# Side-chain swaps in a minibinder against octanoyltransferase LipM

The target is LipM, an octanoyltransferase of lipoic acid metabolism. Its site combines loops, a short strand and flanking helices, and is rich in arginine.

Target sequence: MSVRATQDLSTGIRKQDGCDERGEMSSKGRLLRMGAANGSTNMGIDEALATRRPEGAILRFYAWEAPTLSIGYAQRSRDINLAACRTSMVRVVRRPTGGRAVLHRQDLTYSLILPLRPPWTTISITESYRLINRCLRRGLEMLGLEVHLARRLRQAERPLSLFCFPAISAHDLLIGGKKVIGSAQRRFPASLLQQGSIVLEFDPTGILDLLCSGERAMAVDALKTVGSLRDALGRLPGRQDVETVIREGFAAEMGIEFIEDALKPEELALSMELAATRYSSEDWTFRR

Starting minibinder, 87 residues: MDFFEALKDPKKRKELLEKAIKGVEEAAKELGLSTTEVLILLKEKVDEVAEGLTPDQQHLLYDFMFDVVDAFSDMAYRYMLFTVGVF

A model of the two together, with the target as the first chain:
Amino acid sequence: MSVRATQDLSTGIRKQDGCDERGEMSSKGRLLRMGAANGSTNMGIDEALATRRPEGAILRFYAWEAPTLSIGYAQRSRDINLAACRTSMVRVVRRPTGGRAVLHRQDLTYSLILPLRPPWTTISITESYRLINRCLRRGLEMLGLEVHLARRLRQAERPLSLFCFPAISAHDLLIGGKKVIGSAQRRFPASLLQQGSIVLEFDPTGILDLLCSGERAMAVDALKTVGSLRDALGRLPGRQDVETVIREGFAAEMGIEFIEDALKPEELALSMELAATRYSSEDWTFRR
Amino acid sequence: MDFFEALKDPKKRKELLEKAIKGVEEAAKELGLSTTEVLILLKEKVDEVAEGLTPDQQHLLYDFMFDVVDAFSDMAYRYMLFTVGVF
């Protein structure tokens, strides 16, 4: 029964071992609430945080100063209609994480950096992905929403041919069967980085024009399954309210208390270097 | 030579890619499966192996896997892109 001490500690108004000693550095993380920046800066900051050997978890919220199509690490450049992006004033950036293209306009973007040391040293990427998404779900539930993690399709539930792909990935966060958070993850030597988009409101206008060939064809079905917090709540939620409940979701599910903080000078310096030399370069953006 | 060191050499990488493509075709024939089905099994094995690799090795392996998949068809590539939710 002492295994249930976590629940006793969650009622931990009592003066056991002091919150400071028990969880001071191992259960505390940094909350970085940041504003809009360009895509190369946003990606540079996330990689800088992931590679600077963080002492604890980092939860970052940010936005984009202009409409931006972020594309996944392995995604082919030829599937992106670069001319249409230029004409539509949509910037393009390649993420360090995988997955498919995401148009950032009416979303709240998050990143979570989790250090790969105790208690997380042996956690698999798949297990950490599921755990983080449970934290996101718990946070959104505090808004009164009924949120589900998408399950992995069994063989019998797959399309009869591989020409019909599912629009929703395993562990995507769904409300009423529609995706409201999509995420991707990457491991670095000292940490993992999960990046995701929380859809505050969704306007699909013009998105298909930014894609070419088979990616466009796949996106037709995917766009039908995109939801938004605005539609689910019947109102556009305040950005800070969403950030607050997500922060609390991590406290409830992972026991991590995120404390407001800012970029350290060395993190800023590395982020600027990464933005200038990698994330703004054509060699990186069009690597595939 | 170490497999991961070979992936860093453009000539060796091309040789490995040609060998892997042939291997997928041969496995499909031996197993009575389509090449797409073999590629799905390959992805599952890559995921298992990747758990024991360094992050740099993981990136090299997954990049190589996508090169192999892309050589077969747009549909195989897109299927793998949908099923690789973590990288």

The structures and the effect of every swap are inferred from computational predictions, and none is measured. Swaps are always in the binder, and each variant is compared with the parent sequence, the best design up to that point.

## Helices 4 and 5 against the target loops

Relative to the parent sequence, F66A greatly weakens the predicted association. Binder F66, in helix 4, rests against target A74. With alanine there, the complex cannot be placed reliably, suggesting that the ring helps seat the helix. F66 stays.

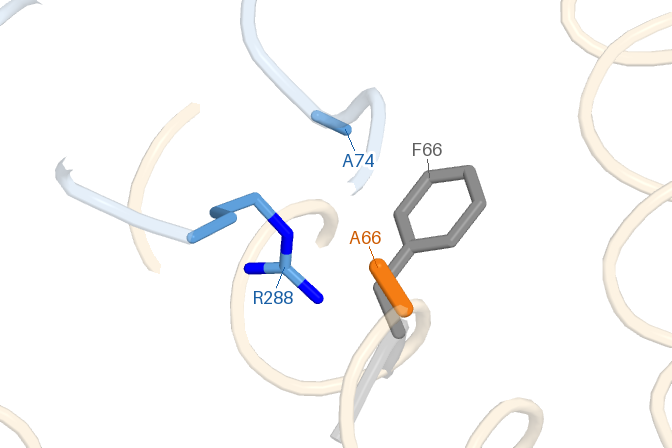
F66A near target A74 and R288, with the old side chain gray, the new one orange and target residues blue. These views use one predicted model apiece and draw its polar contacts as dashes; a bond that most other predictions lack is treated as absent in the text.

The F82N variant should bind far more avidly than the parent sequence. In helix 5, phenylalanine lies against target R100, F165, P166 and A167. Asparagine instead hydrogen-bonds to target R100 and the P166 backbone, while its own backbone bonds to target S169. This spot appears to suit a small polar group better than a ring, though contacts also rearrange elsewhere. F82N is carried forward.

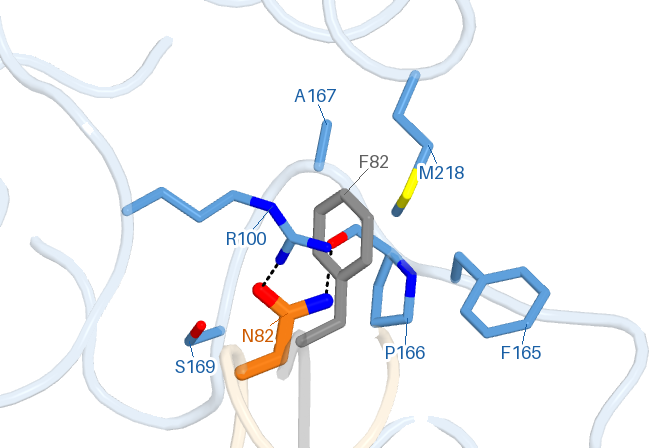
F82N among target R100, F165, P166, A167 and S169.

When E37D+D70Y is introduced, predicted binding is much weaker. Binder residue 37, in helix 3, loses its contact with target L160. In helix 4, Y70 hydrogen-bonds to target R76 but gives up the aspartate's salt bridges to R76 and R288. Lost charge pairing is a plausible cause, although the swaps are not separated. Neither is kept.

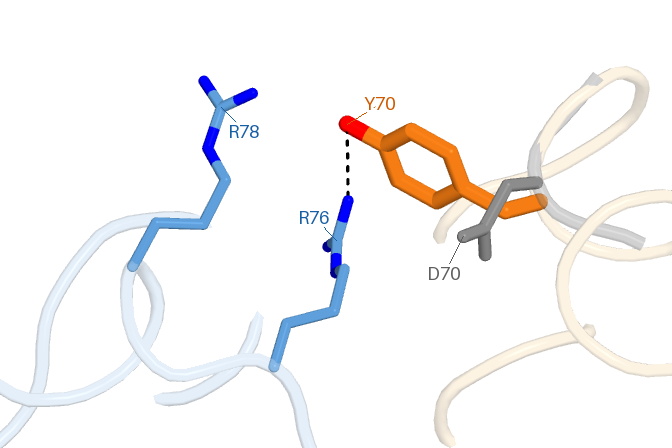
D70Y beside target R76 and R78, with the old binder overlaid on the new pose.

Carrying D56S+F66V, the binder is expected to be weaker than the parent sequence. Serine gives up a salt bridge to target R278 and only grazes P189. Valine still meets target A74, but the binder shifts. Either the missing charge or the smaller hydrophobic group could be responsible, and both swaps are dropped.

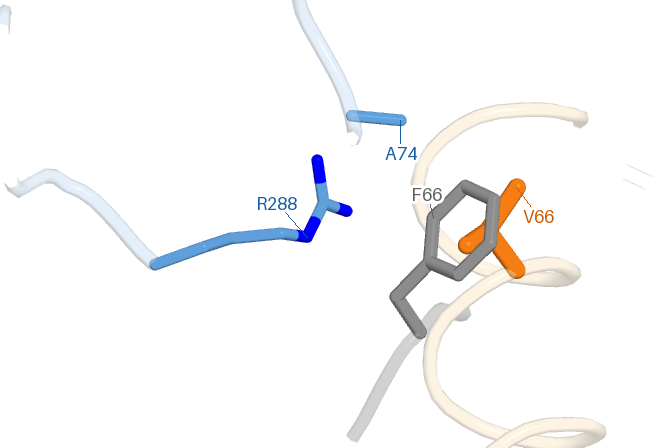
F66V beside target A74 and R288.

With M75D+R78Y, predicted affinity improves over the parent sequence. In helix 5, residue 75 goes from packing against target L162 and F165 to merely brushing them. Binder R78 pairs with target D79 and E215 but sits near the like charge of target R76. Tyrosine replaces this arrangement with hydrogen bonds to target R76, D79 and the backbone of G214 and E215. Relief of repulsion may contribute, though neither swap is tested alone. Both are carried forward.

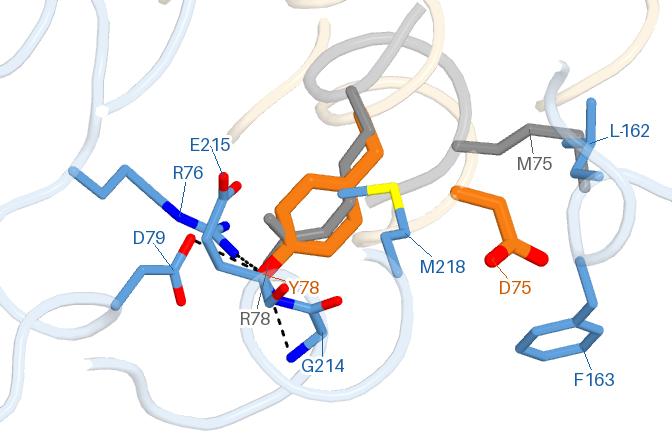
M75D+R78Y among target R76, D79, L162, F163, G214 and E215.

For E51D+F66P, the predicted consequence is a large loss of binding. Binder residue 51, previously skimming target S124 and I125, settles against S124. Proline keeps the contact with target A74 and also meets R288, so these contacts do not explain the loss. Proline lacks an amide hydrogen and may distort helix 4. The parent sequence stands.

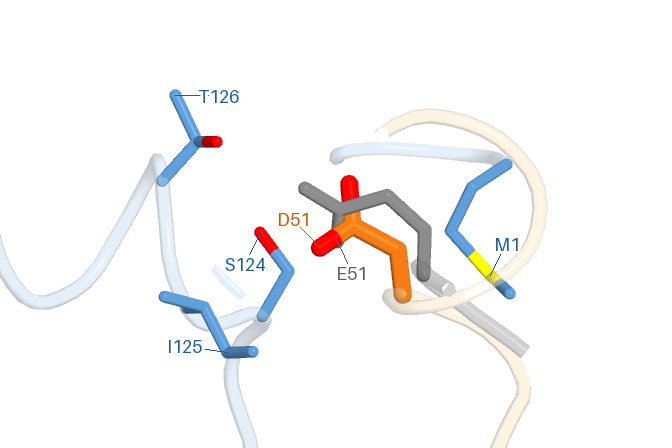
E51D near target S124, I125 and T126.

## The C-terminal loop and its supporting helices

Relative to the parent sequence, H59V+V86I strengthens the predicted association. V59, in helix 4, loses the histidine's hydrogen bond to target Y73 but still lies against Y73 and R186. In the binder's terminal loop, I86 keeps contact with target I125 and R187, leaves Q185, and gains a backbone hydrogen bond to R187. Binder F87 meanwhile loses its backbone bonds to that strand and meets target R186. Better nonpolar fit at either swapped position could explain the gain. Both swaps are carried forward.

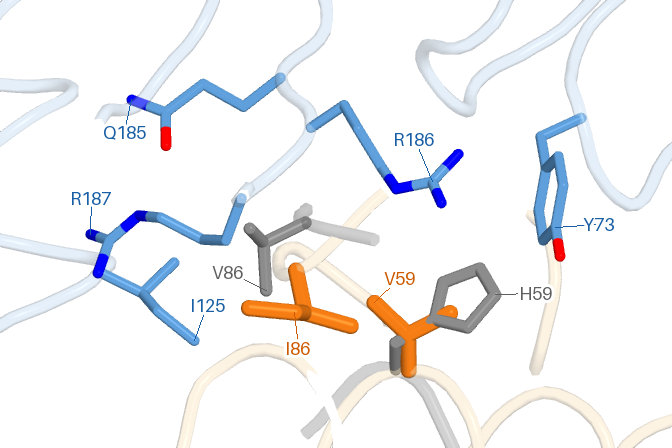
H59V+V86I with target Y73, I125, Q185, R186 and R187.

The D47L+Y79W variant should bind far less avidly than the parent sequence. Binder residue 47, previously without a stable partner, just reaches target R152. Binder Y79 rests on target F165, whereas tryptophan also spreads onto R158 and P166. The binder shifts and loses contacts with target L160 and P189, perhaps to accommodate the larger ring. Neither swap is kept.

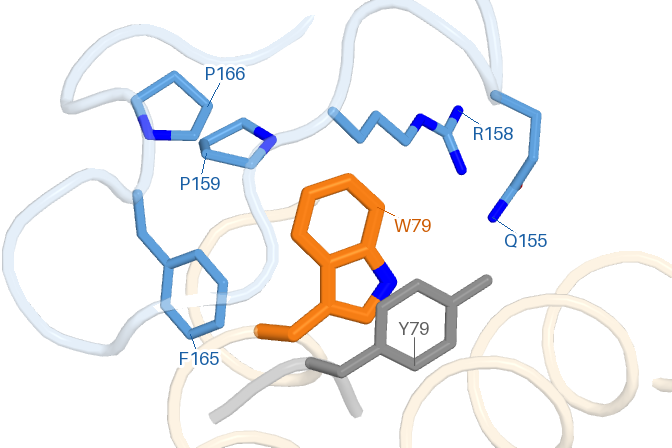
Y79W near target R158, F165 and P166.

When Y77F+F87L is introduced, modelled binding falls sharply. F77 still lies against target R76 but lacks the tyrosine's hydrogen bond to its backbone. Binder F87 contacts target Y73, A74, G98 and R186, while leucine only grazes G98. Either loss could underlie the accompanying shift in pose, and both parent residues stay.

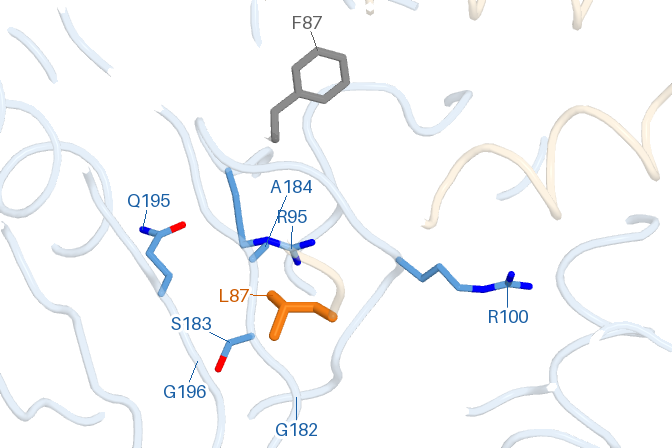
F87L with target R95, R100, S183 and A184, the old binder overlaid on the new pose.

Carrying V59E+I86W, the binder is predicted to be weaker than the parent sequence. Glutamate adds salt bridges to target R186 and R278. Tryptophan, however, loses the isoleucine's backbone bond to target R187 and sits only loosely against I125 and the strand. Poor fit in the loop may outweigh the new charge pairs. Both swaps are dropped.

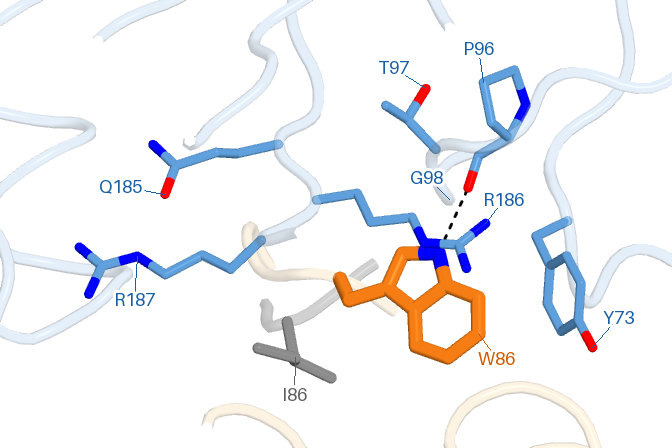
I86W near target Y73, G98, Q185, R186 and R187.

With I86Y alone, predicted affinity is diminished. Tyrosine contacts target I125 and Q185 and hydrogen-bonds to T126, but gives up both packing and backbone pairing with R187. A large ring seems less suited than isoleucine to holding the loop against the strand. I86 stays.

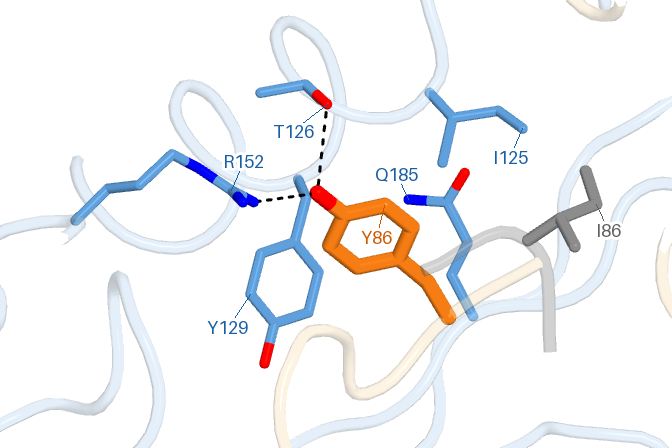
I86Y with target I125, T126 and Q185, the old binder overlaid on the new pose.

For D70W+I86Q, the computed result is a large loss of binding. Tryptophan lies against target R76 and R288 but cannot form the aspartate's salt bridges to target R76 and R78. Glutamine still contacts target I125 and R187, bonding to the R187 backbone through its side chain instead of its main chain. The pose shifts. As with D70Y, lost charge may matter, though a second swap again clouds the cause. Neither is kept.

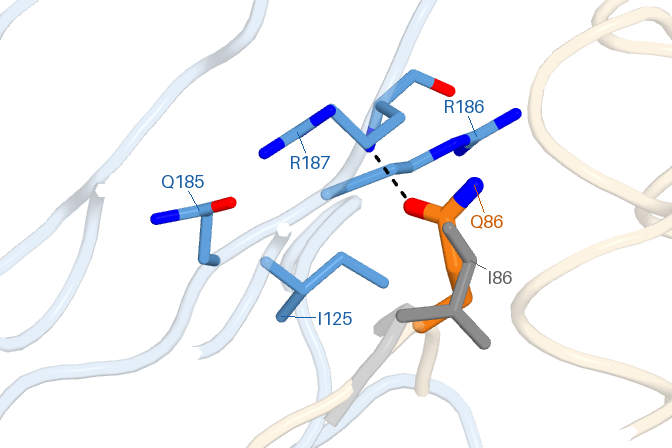
I86Q beside target I125, Q185, R186 and R187.

## Helix 5 and the helix 3 flank

Relative to the parent sequence, T36V+Y77L greatly weakens the predicted association. Binder residue 36 loses a marginal contact with target L160. Leucine stays against target R76 without the tyrosine's hydrogen bond, and the binder shifts. Both replacements of binder Y77 lose this bond, suggesting a role for the hydroxyl, although neither is tested alone. The parent sequence stands.

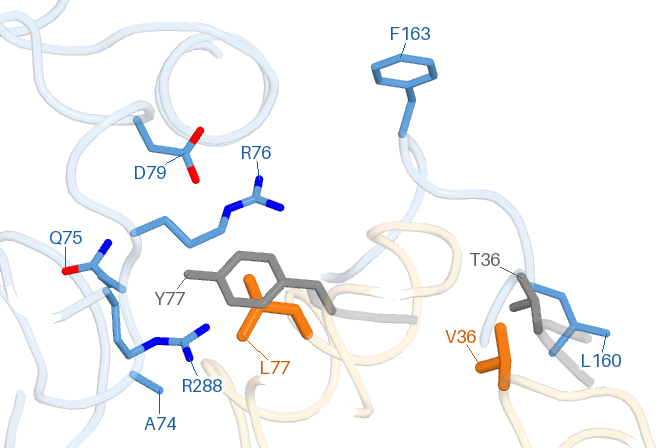
T36V+Y77L with target A74, Q75, R76, D79 and L160.

The D74W+Y79L variant should bind much less avidly than the parent sequence. Tryptophan trades salt bridges with target R76 and R78 for packing against G214, E215 and M218. Leucine loses the tyrosine's contact with target F165 and finds no stable replacement. Either change could account for the altered pose, and both are dropped.

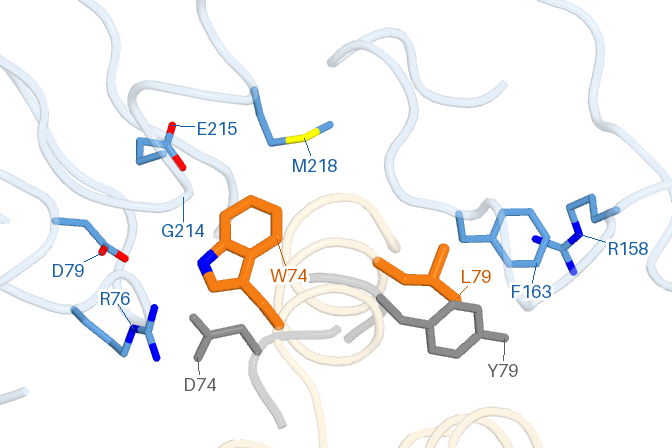
D74W+Y79L with target R76, R158, G214, E215 and M218.

When D47E is introduced, predicted binding is weakened. The longer side chain forms a salt bridge with target R152, where aspartate has no lasting contact. Elsewhere, binder I86 loses its backbone bond to target R187, and binder F87 leaves target G98. The local contact does not explain the result, but loosening of the terminal loop might. D47 stays.

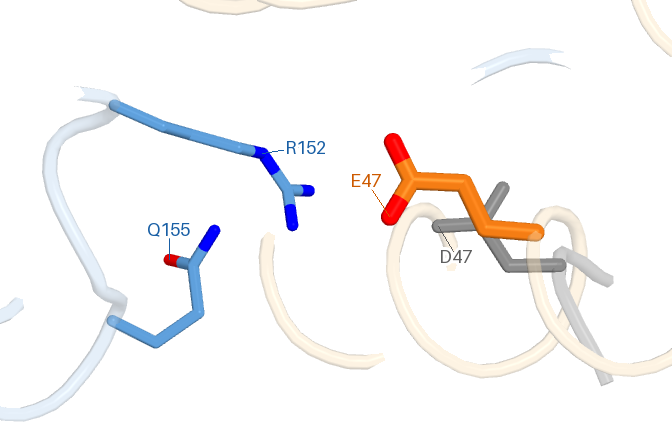
D47E near target R152 and Q155.

## The interface as a whole

The best design is H59V+M75D+R78Y+F82N+V86I. It is predicted to bind far better than the start, with a confidently modelled interface.

Final sequence: MDFFEALKDPKKRKELLEKAIKGVEEAAKELGLSTTEVLILLKEKVDEVAEGLTPDQQVLLYDFMFDVVDAFSDDAYYYMLNTVGIF

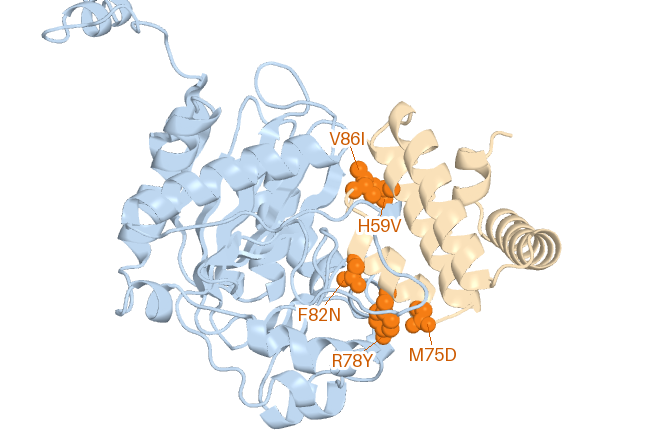
The whole final complex, with the target pale blue, the binder pale orange and side chains that differ from the start as orange spheres.

The predictions favor an acidic binder face, with D70 and D74 opposite target R76 and R78. Binder D63 and D67 extend this pairing to target R288 but are untested. In helix 5, the clearest preference is for asparagine at 82, bonding to target R100. Hydrogen-bonding tyrosines at 77 and 78, aspartate at 75 and tyrosine at 79 are also favored, on evidence from paired swaps.

For nonpolar contacts, the predictions favor binder F66 against target A74, valine at 59, and a terminal I86 and F87 lying along the target strand. They disfavor small residues or proline at 66 and large rings at 86. Variants that replace the acids at 70 or 74 with aromatics, or remove the hydroxyl at 77, also fare poorly. An added salt bridge does not ensure better predicted binding, particularly when backbone pairing with target R187 is lost.